User: The target is an SGNH hydrolase-type esterase domain-containing protein. Where does this 89-residue minibinder sit on it?

Target: MEDRKLRIAAVGDELLAGLGDPRALGWLGRVLARTPQDGITLECYALPCPQEGTEGLAARWLDEAGRRFGNNHENRLVIGLSGRDVEFGLSTARSRLNLANILDSASQNKIEVFVVGPPPSLDPSQNRRLGELNTAFADVTTRRKHLYVDTFSPLLNHEQWRQDLAANGGTPGQAGYGLMAWLVLHRGWFQWLGMAAPE

Starting binder: HHHHNEHEQLKRRQEELLGNPEGRKEYKRLQKEMRKVERIIRRLNRKLKENEKDGDEEKTKRLEKELEEAYQALYGLMSLISPYIVADE

Computed backbone of the complex, before any changes:
């Protein structure tokens, strides 16, 4: 049986990079570590950009991801979203449009996309805006037949998540990134890759 | 100044839980319940997608309520299983 060759480009900000994780894995590293490669050659190229919202992401992703793609590969995109747009003061409508444009361009280029939504913060007023944003991102992504992982709703009141952020000055630590990784693995990762979930 | 070893603390906690029969039994129970709820969520999403074509608003509302209840169950199970799963190898 000939092996499938996949190249994943992963884009996002410091949250994708695993900032605050003493293990230096983030959620992406933990997901990859639990992804079997029997019958598949998987390459993943993480392309985080500090202080980047959806406007910056829309401007760079195709060029930078495209440089990692190969002619004889299934070329795919992982988007790790954060609350950066809320911090920058973008309206939910603008953030929605930015993601829509990214996804439409990916579809036009026959690139399958997996979107991981923004997790909650400790700030209740920020979380109201993040909740709106999460809903908009989920709607845009699912209407375009791309997979979306909601990290906001399950972590909003999760005690270990909240304690982890508090202990790390607002970023996840090992436990928090582990929770994000678990959500990714259980909310469509293996289905997206077209493989059976391991036991 | 102590830089705690979070990795060792999480691993020790996991080993305490899995080191006795009651902990192992509970972990297996939680895994089984999570798989069950995940199957229910997949089924409900499939039915909801099929019902969009039919336009039956009452059925849509019922399926959405069932889906919300299933997600709440999954999030509760996630809270219970966390100490078993957050440790690195």
């Amino acid at each position: 049986m000939e092996d499938r060759k996949l190249r994943i480009a992963a884009v996002g900000d410091e949250l994708l990079a695993g900032l605050g994780d003493p293990r230096a894995l983030g959620w992406l590293g933990r997901v990859l570590a639990r992804t079997p490669q029997d019958g598949i050659t998987l390459e993943c190229y993480a392309l985080p950009c500090p202080q980047e919202g959806t406007e910056g992401l829309a401007a760079r992703w195709l060029d930078e991801a495209g440089r990692r793609f190969g002619n004889n590969h299934e070329n795919r995109l992982v988007i790790g979203l954060s609350g950066r747009d809320v911090e920058f003061g973008l309206s939910t409508a603008r953030s929605r449009l930015n993601l829509a444009n990214i996804l439409d361009s990916a579809s036009q280029n026959k690139i399958e996309v997996f979107v991981v939504g923004p997790p909650p913060s400790l700030d209740p007023s920020q979380n109201r805006r993040l909740g709106e944003l999460n809903t908009a991102f989920a709607d845009v992504t699912t209407r375009r037949k791309h997979l979306y992982v909601d990290t906001f709703s399950p972590l909003l009141n999760h005690e270990q998540w909240r304690q982890d952020l508090a202990a790390n000055g607002g970023t996840p630590g090992q436990a928090g990134y582990g929770l994000m990784a678990w959500l990714v693995l259980h909310r469509g990762w293996f289905q997206w890759l077209g493989m059976a979930a391991p036991e | 100044h102590h830089h705690h070893n979070e990795h060792e603390q999480l691993k020790r906690r996991q080993e305490e839980l899995l080191g006795n029969p009651e902990g192992r039994k509970e972990y297996k129970r939680l895994q089984k319940e999570m798989r069950k709820v995940e199957r229910i969520i997949r089924r409900l999403n499939r039915k909801l997608k099929e019902n969009e074509k039919d336009g039956d608003e009452e059925k849509t509302k019922r399926l959405e309520k069932e889906l919300e209840e299933a997600y709440q169950a999954l999030y509760g199970l996630m809270s219970l299983i966390s100490p078993y799963i957050v440790a690195d190898e």

Reply: The site combines a nonpolar patch, including target Leu179, Trp182 and Leu183, with polar residues such as His158, Gln174 and several arginines. The binder meets it mainly through helices 1 and 3. All structures and binding outcomes here are computed, not measured. The starting design is the baseline until a mutant improves on it.

User: What does Ile85→Ala/Glu89→Lys do to the binder?

Reply: Predicted binding is far weaker. Ile85, in helix 3, rests against target Trp182, while the terminal Glu89 grazes target Arg23. Alanine may leave too little nonpolar surface, but the mutant has no reliable placement in which to check that.

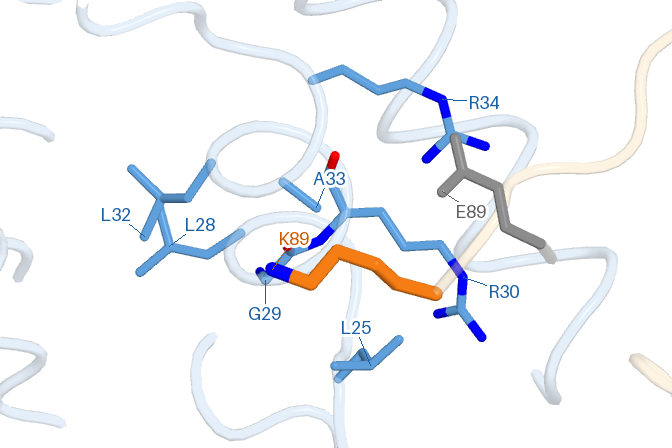
Glu89→Lys is overlaid on the earlier pose, with the old side chain gray, the new one orange and target residues, including Arg30 and Arg34, blue. Throughout, dashed lines are the polar contacts of just the one model drawn; the discussion ignores those that don't recur across predictions.

User: And Tyr71→Gln/Ser82→Met?

Reply: This pair is predicted to be strongly deleterious. In helix 3, Tyr71 lies against target Arg187 and hydrogen-bonds to it, and Ser82 hydrogen-bonds to target His158. The mutations remove an aromatic ring and both hydroxyls, and any replacement contacts are uncertain.

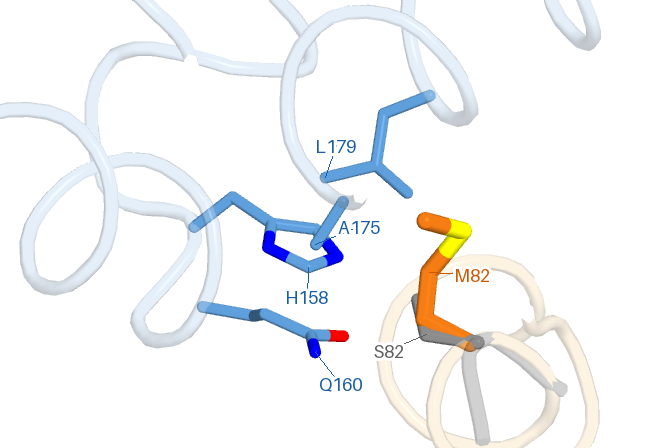
Ser82→Met is overlaid on the earlier pose near target His158, Gln160 and Leu179.

User: What about Glu38→Lys/Ser79→Lys?

Reply: The predicted effect is strongly negative. Glu38, in helix 2, only brushes target His186, as Ser79 in helix 3 does target His158. These faint contacts do not explain the result, and the mutant's position is unresolved.

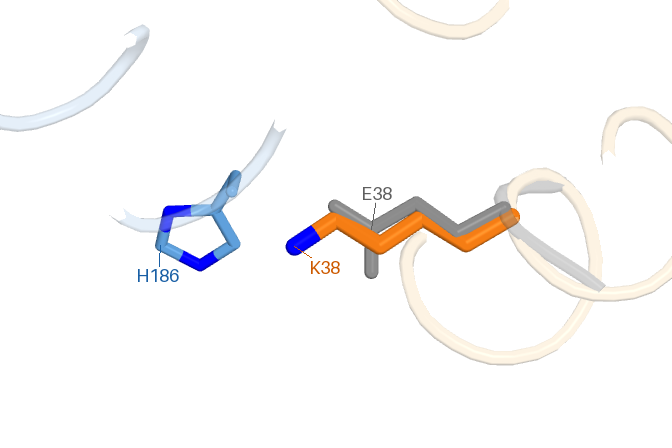
Glu38→Lys is overlaid on the earlier pose beside target His186.

User: How does His7→Asp/Leu10→Ile/Ser79→Ala fare?

Reply: Predicted binding is weaker. In helix 1, His7 sits against target Arg23, and Leu10 against target Gln174 and Ala175. Their replacements make only glancing contacts, and binder Glu6 loses a hydrogen bond to the target Ala175 backbone. Position 79 still skims target His158, so a looser helix 1 is the likelier cause.

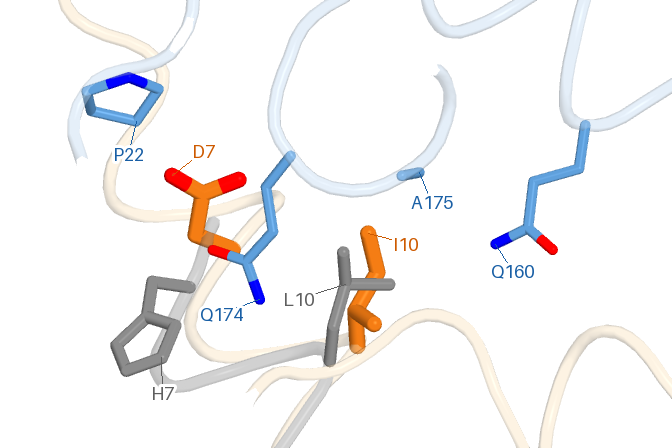
His7→Asp/Leu10→Ile is shown in the new pose with target Pro22, Gln160, Gln174 and Ala175.

User: What happens with Glu38→Lys/Asp88→Asn/Glu89→Ser?

Reply: It is predicted to be highly deleterious, and no dependable complex emerges. Binder Asp88 forms salt bridges with target Arg23 and Arg30, which neutral asparagine cannot keep. Removing acids near these arginines may hurt, though the mutations' effects cannot be separated.

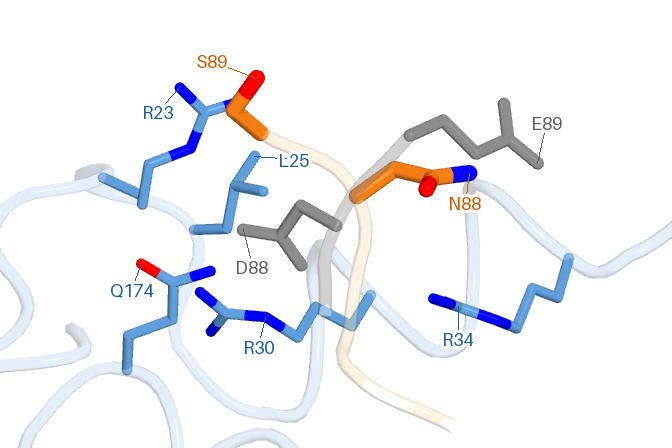
Asp88→Asn/Glu89→Ser is overlaid on the earlier pose near target Arg23, Arg30, Arg34 and Gln174.

User: And Glu38→Lys/Ser82→Trp?

Reply: The predicted effect is positive, and this becomes the baseline. Lys38 now leans on target His186 and hydrogen-bonds to it. Position 82 trades its hydrogen bond to target His158 for one to Gln160, and its ring lies against target Gln160, Gly178, Leu179 and Trp182. Binder Glu68 also gains a salt bridge with target Arg187, although some packing is lost elsewhere. Tryptophan plausibly fills space that serine leaves empty, but either mutation may contribute.

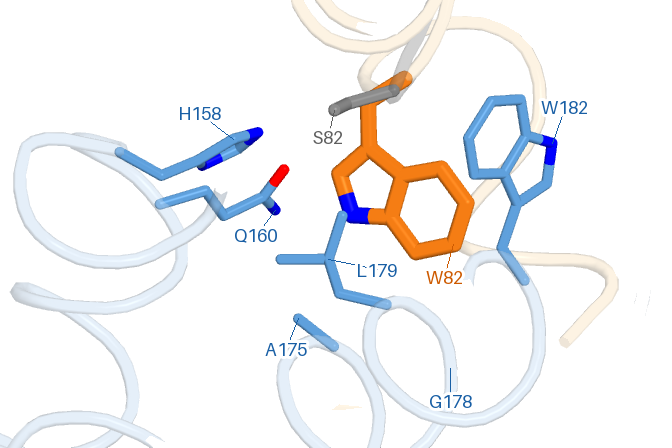
Ser82→Trp is shown with target His158, Gln160, Gly178, Leu179 and Trp182.

User: What does Tyr75→Phe/Glu89→Lys do?

Reply: Predicted binding is stronger, so both mutations carry forward. In helix 3, position 75 loses its hydrogen bond to target Arg187 but keeps its packing with target Pro154, Trp182 and Leu183 and adds His158. A plain ring may suit this largely nonpolar patch. At 89, a salt bridge with target Arg34 gives way to an approach of like charges, while the backbone's hydrogen bonding shifts from target Arg30 to Arg23 and Gln174, perhaps compensating.

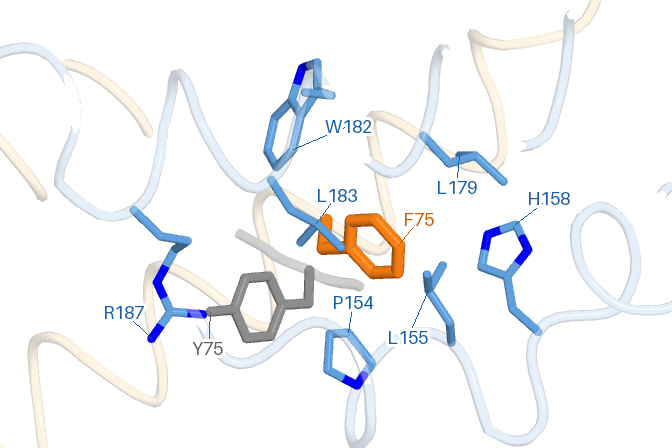
Tyr75→Phe is shown with target Pro154, His158, Trp182, Leu183 and Arg187.

User: How about Glu6→Arg/Phe75→His?

Reply: The predicted effect is large and negative. The binder sits differently, and neither new residue keeps a lasting contact. Glu6's hydrogen bonds to the target backbone at Gln174 and Ala175 vanish, as does Phe75's packing. Arginine cannot accept such bonds with its side chain, and histidine may be too polar for the patch.

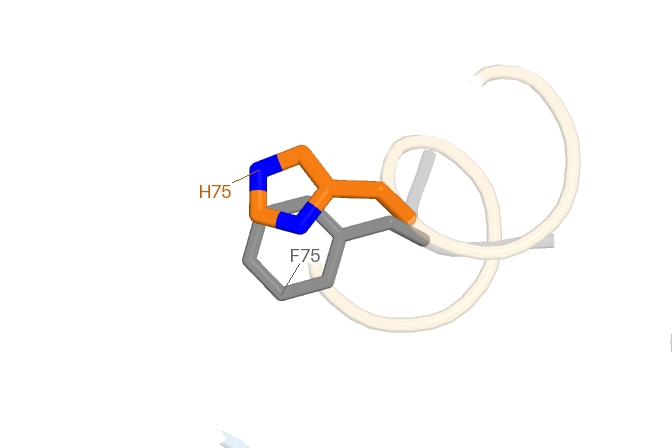
Phe75→His is shown with the previous binder laid onto the new pose.

User: And Tyr71→Gln/Trp82→Phe?

Reply: Predicted binding is much weaker. Phe82 retains packing with target Gln160, Gly178 and Leu179 and adds Ala175. Gln71 makes a backbone hydrogen bond to target Arg187, but lacks tyrosine's packing there and its bond to the target His186 backbone. Binder Glu68 also loses its salt bridge, so disruption around Arg187 may matter alongside the smaller ring at 82.

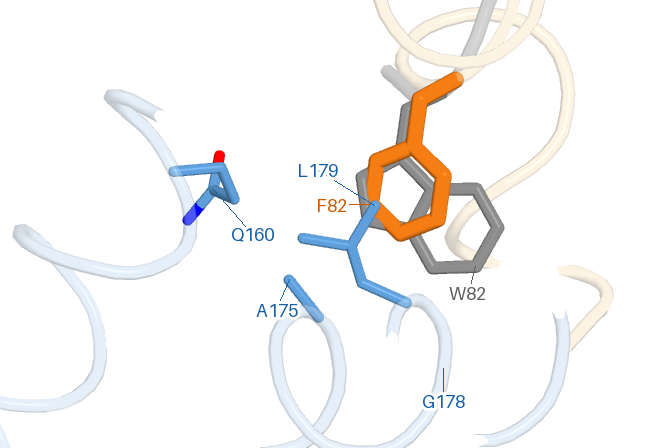
Trp82→Phe is shown with target Gln160, Ala175, Gly178 and Leu179.

User: What about Arg42→Asn/Trp82→Thr?

Reply: This mutant is predicted to be strongly deleterious, and it cannot be placed with confidence. Arg42, in helix 2, hardly reaches target Glu199, so the likelier problem is that threonine is too small to cover the surface beneath Trp82.

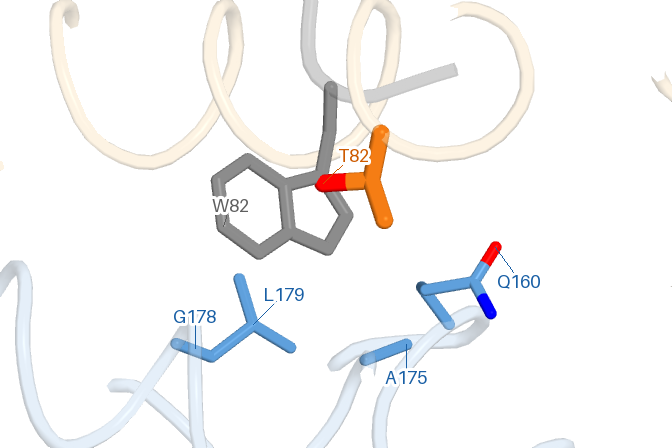
Trp82→Thr is shown with target Gln160, Ala175, Gly178 and Leu179.

User: How does Glu6→Tyr/Phe75→Tyr/Lys89→Arg compare?

Reply: Predicted binding is far weaker. The mutations remove the carboxylate that meets the target backbone, return a hydroxyl to the ring beside target Leu183 and keep a positive charge near target Arg34. Without a trustworthy pose, the cause stays open.

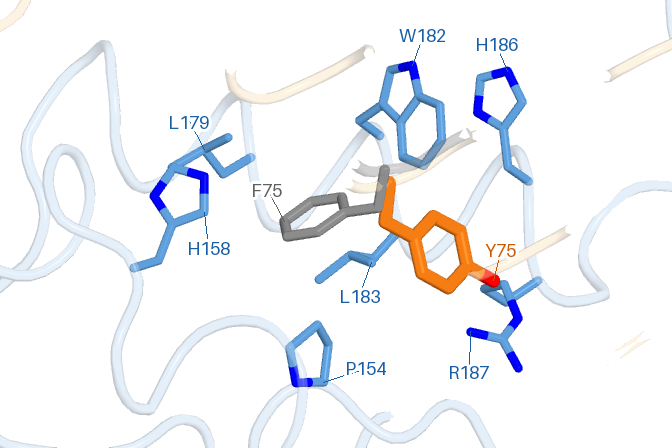
Phe75→Tyr is overlaid on the earlier pose near target Pro154, Trp182, Leu183 and Arg187.

User: And Glu6→Arg/Ala87→Met?

Reply: The predicted effect is strongly negative, with no settled binding arrangement. Ala87, near the end of helix 3, hydrogen-bonds through its backbone to target Gln174, and methionine might crowd that spot. Arginine at 6 could seem a good partner for nearby target Asp164, yet both mutants carrying it fare badly. This suggests that Glu6's hydrogen bonds outweigh the charge repulsion.

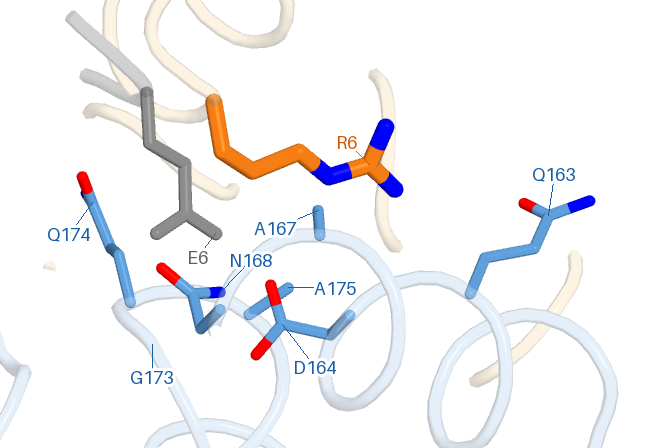
Glu6→Arg is shown with target Asp164, Gly173, Gln174 and Ala175.

User: What does His3→Asn/Leu74→Phe do?

Reply: It is predicted to be highly deleterious. His3, in helix 1, has no persistent target contact, whereas Leu74, in helix 3, nestles against target Trp182. A rigid ring may not fit there, though the mutant's geometry is too uncertain to show it.

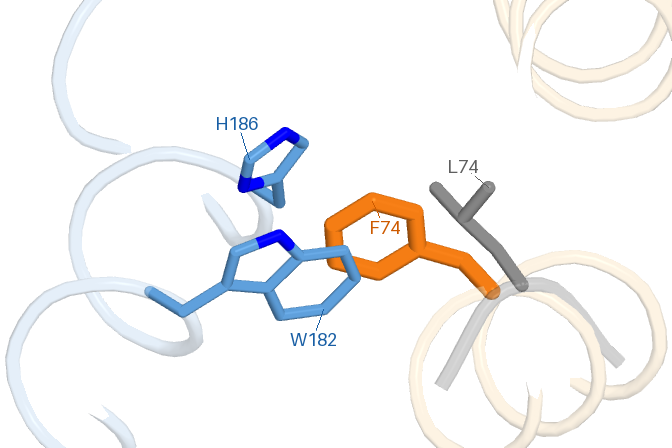
Leu74→Phe is overlaid on the earlier pose beside target Trp182 and His186.

User: What about Gly23→Asp/Lys53→Asp/Lys89→Trp?

Reply: This mutant is predicted to be strongly beneficial and becomes the baseline. Trp89 keeps the backbone hydrogen bonds to target Arg23 and Gln174, removes the like charge beside target Arg34, and spreads across target Arg30, Arg34, Gly178, Ala181, Trp182 and Leu185. An indole ring suits both arginines and nonpolar groups. Binder Trp82 and Asp88 also gain hydrogen bonds, to target Ala175 and Arg34 respectively. Binder positions 23 and 53, in helix 2, make no stable target contact before or after, so Trp89 is the probable driver, though no mutant isolates it.

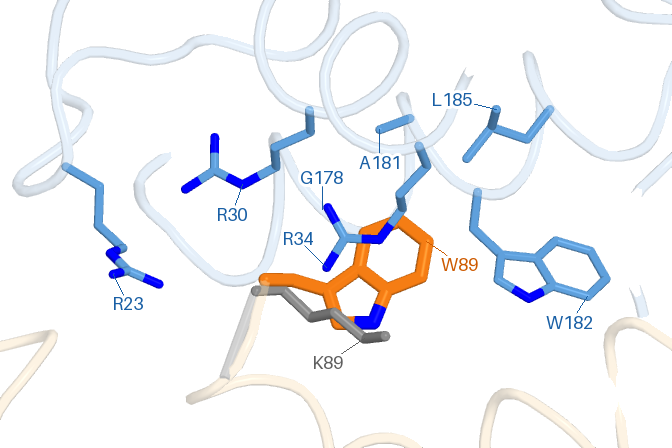
Lys89→Trp is shown with target Arg30, Arg34, Ala181, Trp182 and Leu185.

User: And Phe75→Tyr/Ser79→Lys?

Reply: Predicted binding is weaker. Tyr75 gains a hydrogen bond to target Arg187 but loses packing with target His158, Leu179 and Trp182. Lys79 still touches target His158, yet the hydrogen bonds from this position to His158 and Gln160 disappear. New contacts from binder Met34 and Lys38 apparently do not make up for these losses.

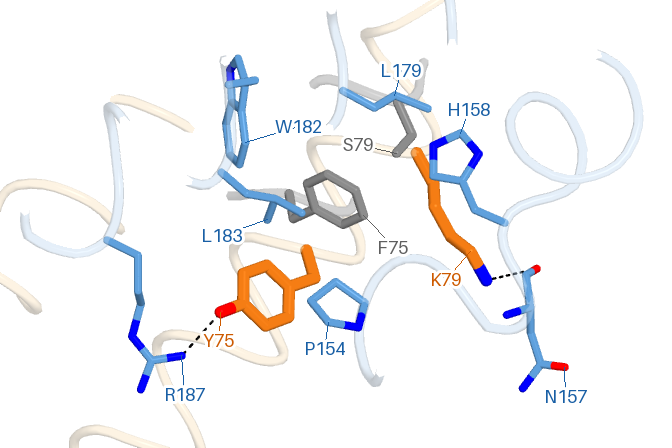
Phe75→Tyr/Ser79→Lys is shown with target Pro154, His158, Trp182, Leu183 and Arg187.

User: Which design is best overall?

Reply: The one carrying Gly23→Asp/Glu38→Lys/Lys53→Asp/Tyr75→Phe/Ser82→Trp/Glu89→Trp, whose predicted binding is far stronger than the starting design's.

Final binder: HHHHNEHEQLKRRQEELLGNPEDRKEYKRLQKEMRKVKRIIRRLNRKLKENEDDGDEEKTKRLEKELEEAYQALFGLMSLIWPYIVADW

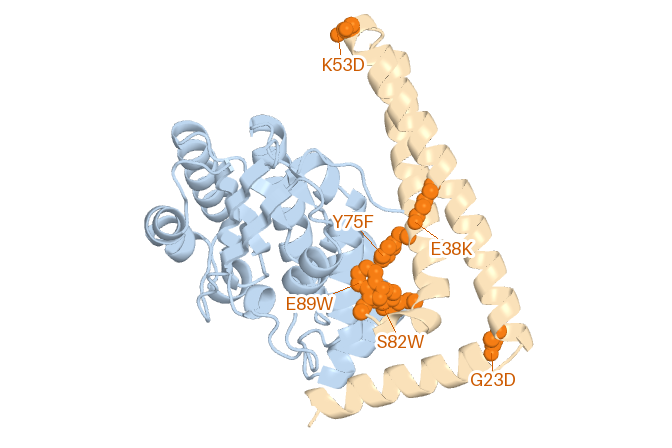
The final complex has the target in pale blue and the binder in pale orange, with side chains that differ from the start as orange spheres.

User: What does this target want from a binder?

Reply: The predictions favor broad aromatic packing along helix 3 and its tail: phenylalanine at 75 against target Pro154, Trp182 and Leu183, tryptophan at 82 over target Gly178 and Leu179, and tryptophan at 89 among target Arg30, Arg34 and Trp182. Binder Leu74 and Met78 add aliphatic packing around target Trp182.

They also favor keeping the surrounding polar contacts: binder Glu6 at the backbone of target Gln174 and Ala175, supported by binder His7 and Leu10; binder Glu68 and Tyr71 at target Arg187; and a small hydrogen-bonding serine at 79 beside target His158.

They weigh against replacing Glu6 or Tyr71, shrinking Trp82 or Ile85, enlarging Leu74, and placing a polar ring at 75 or lysine at 79. Because every mutant combines mutations, each of these single-position preferences remains an inference.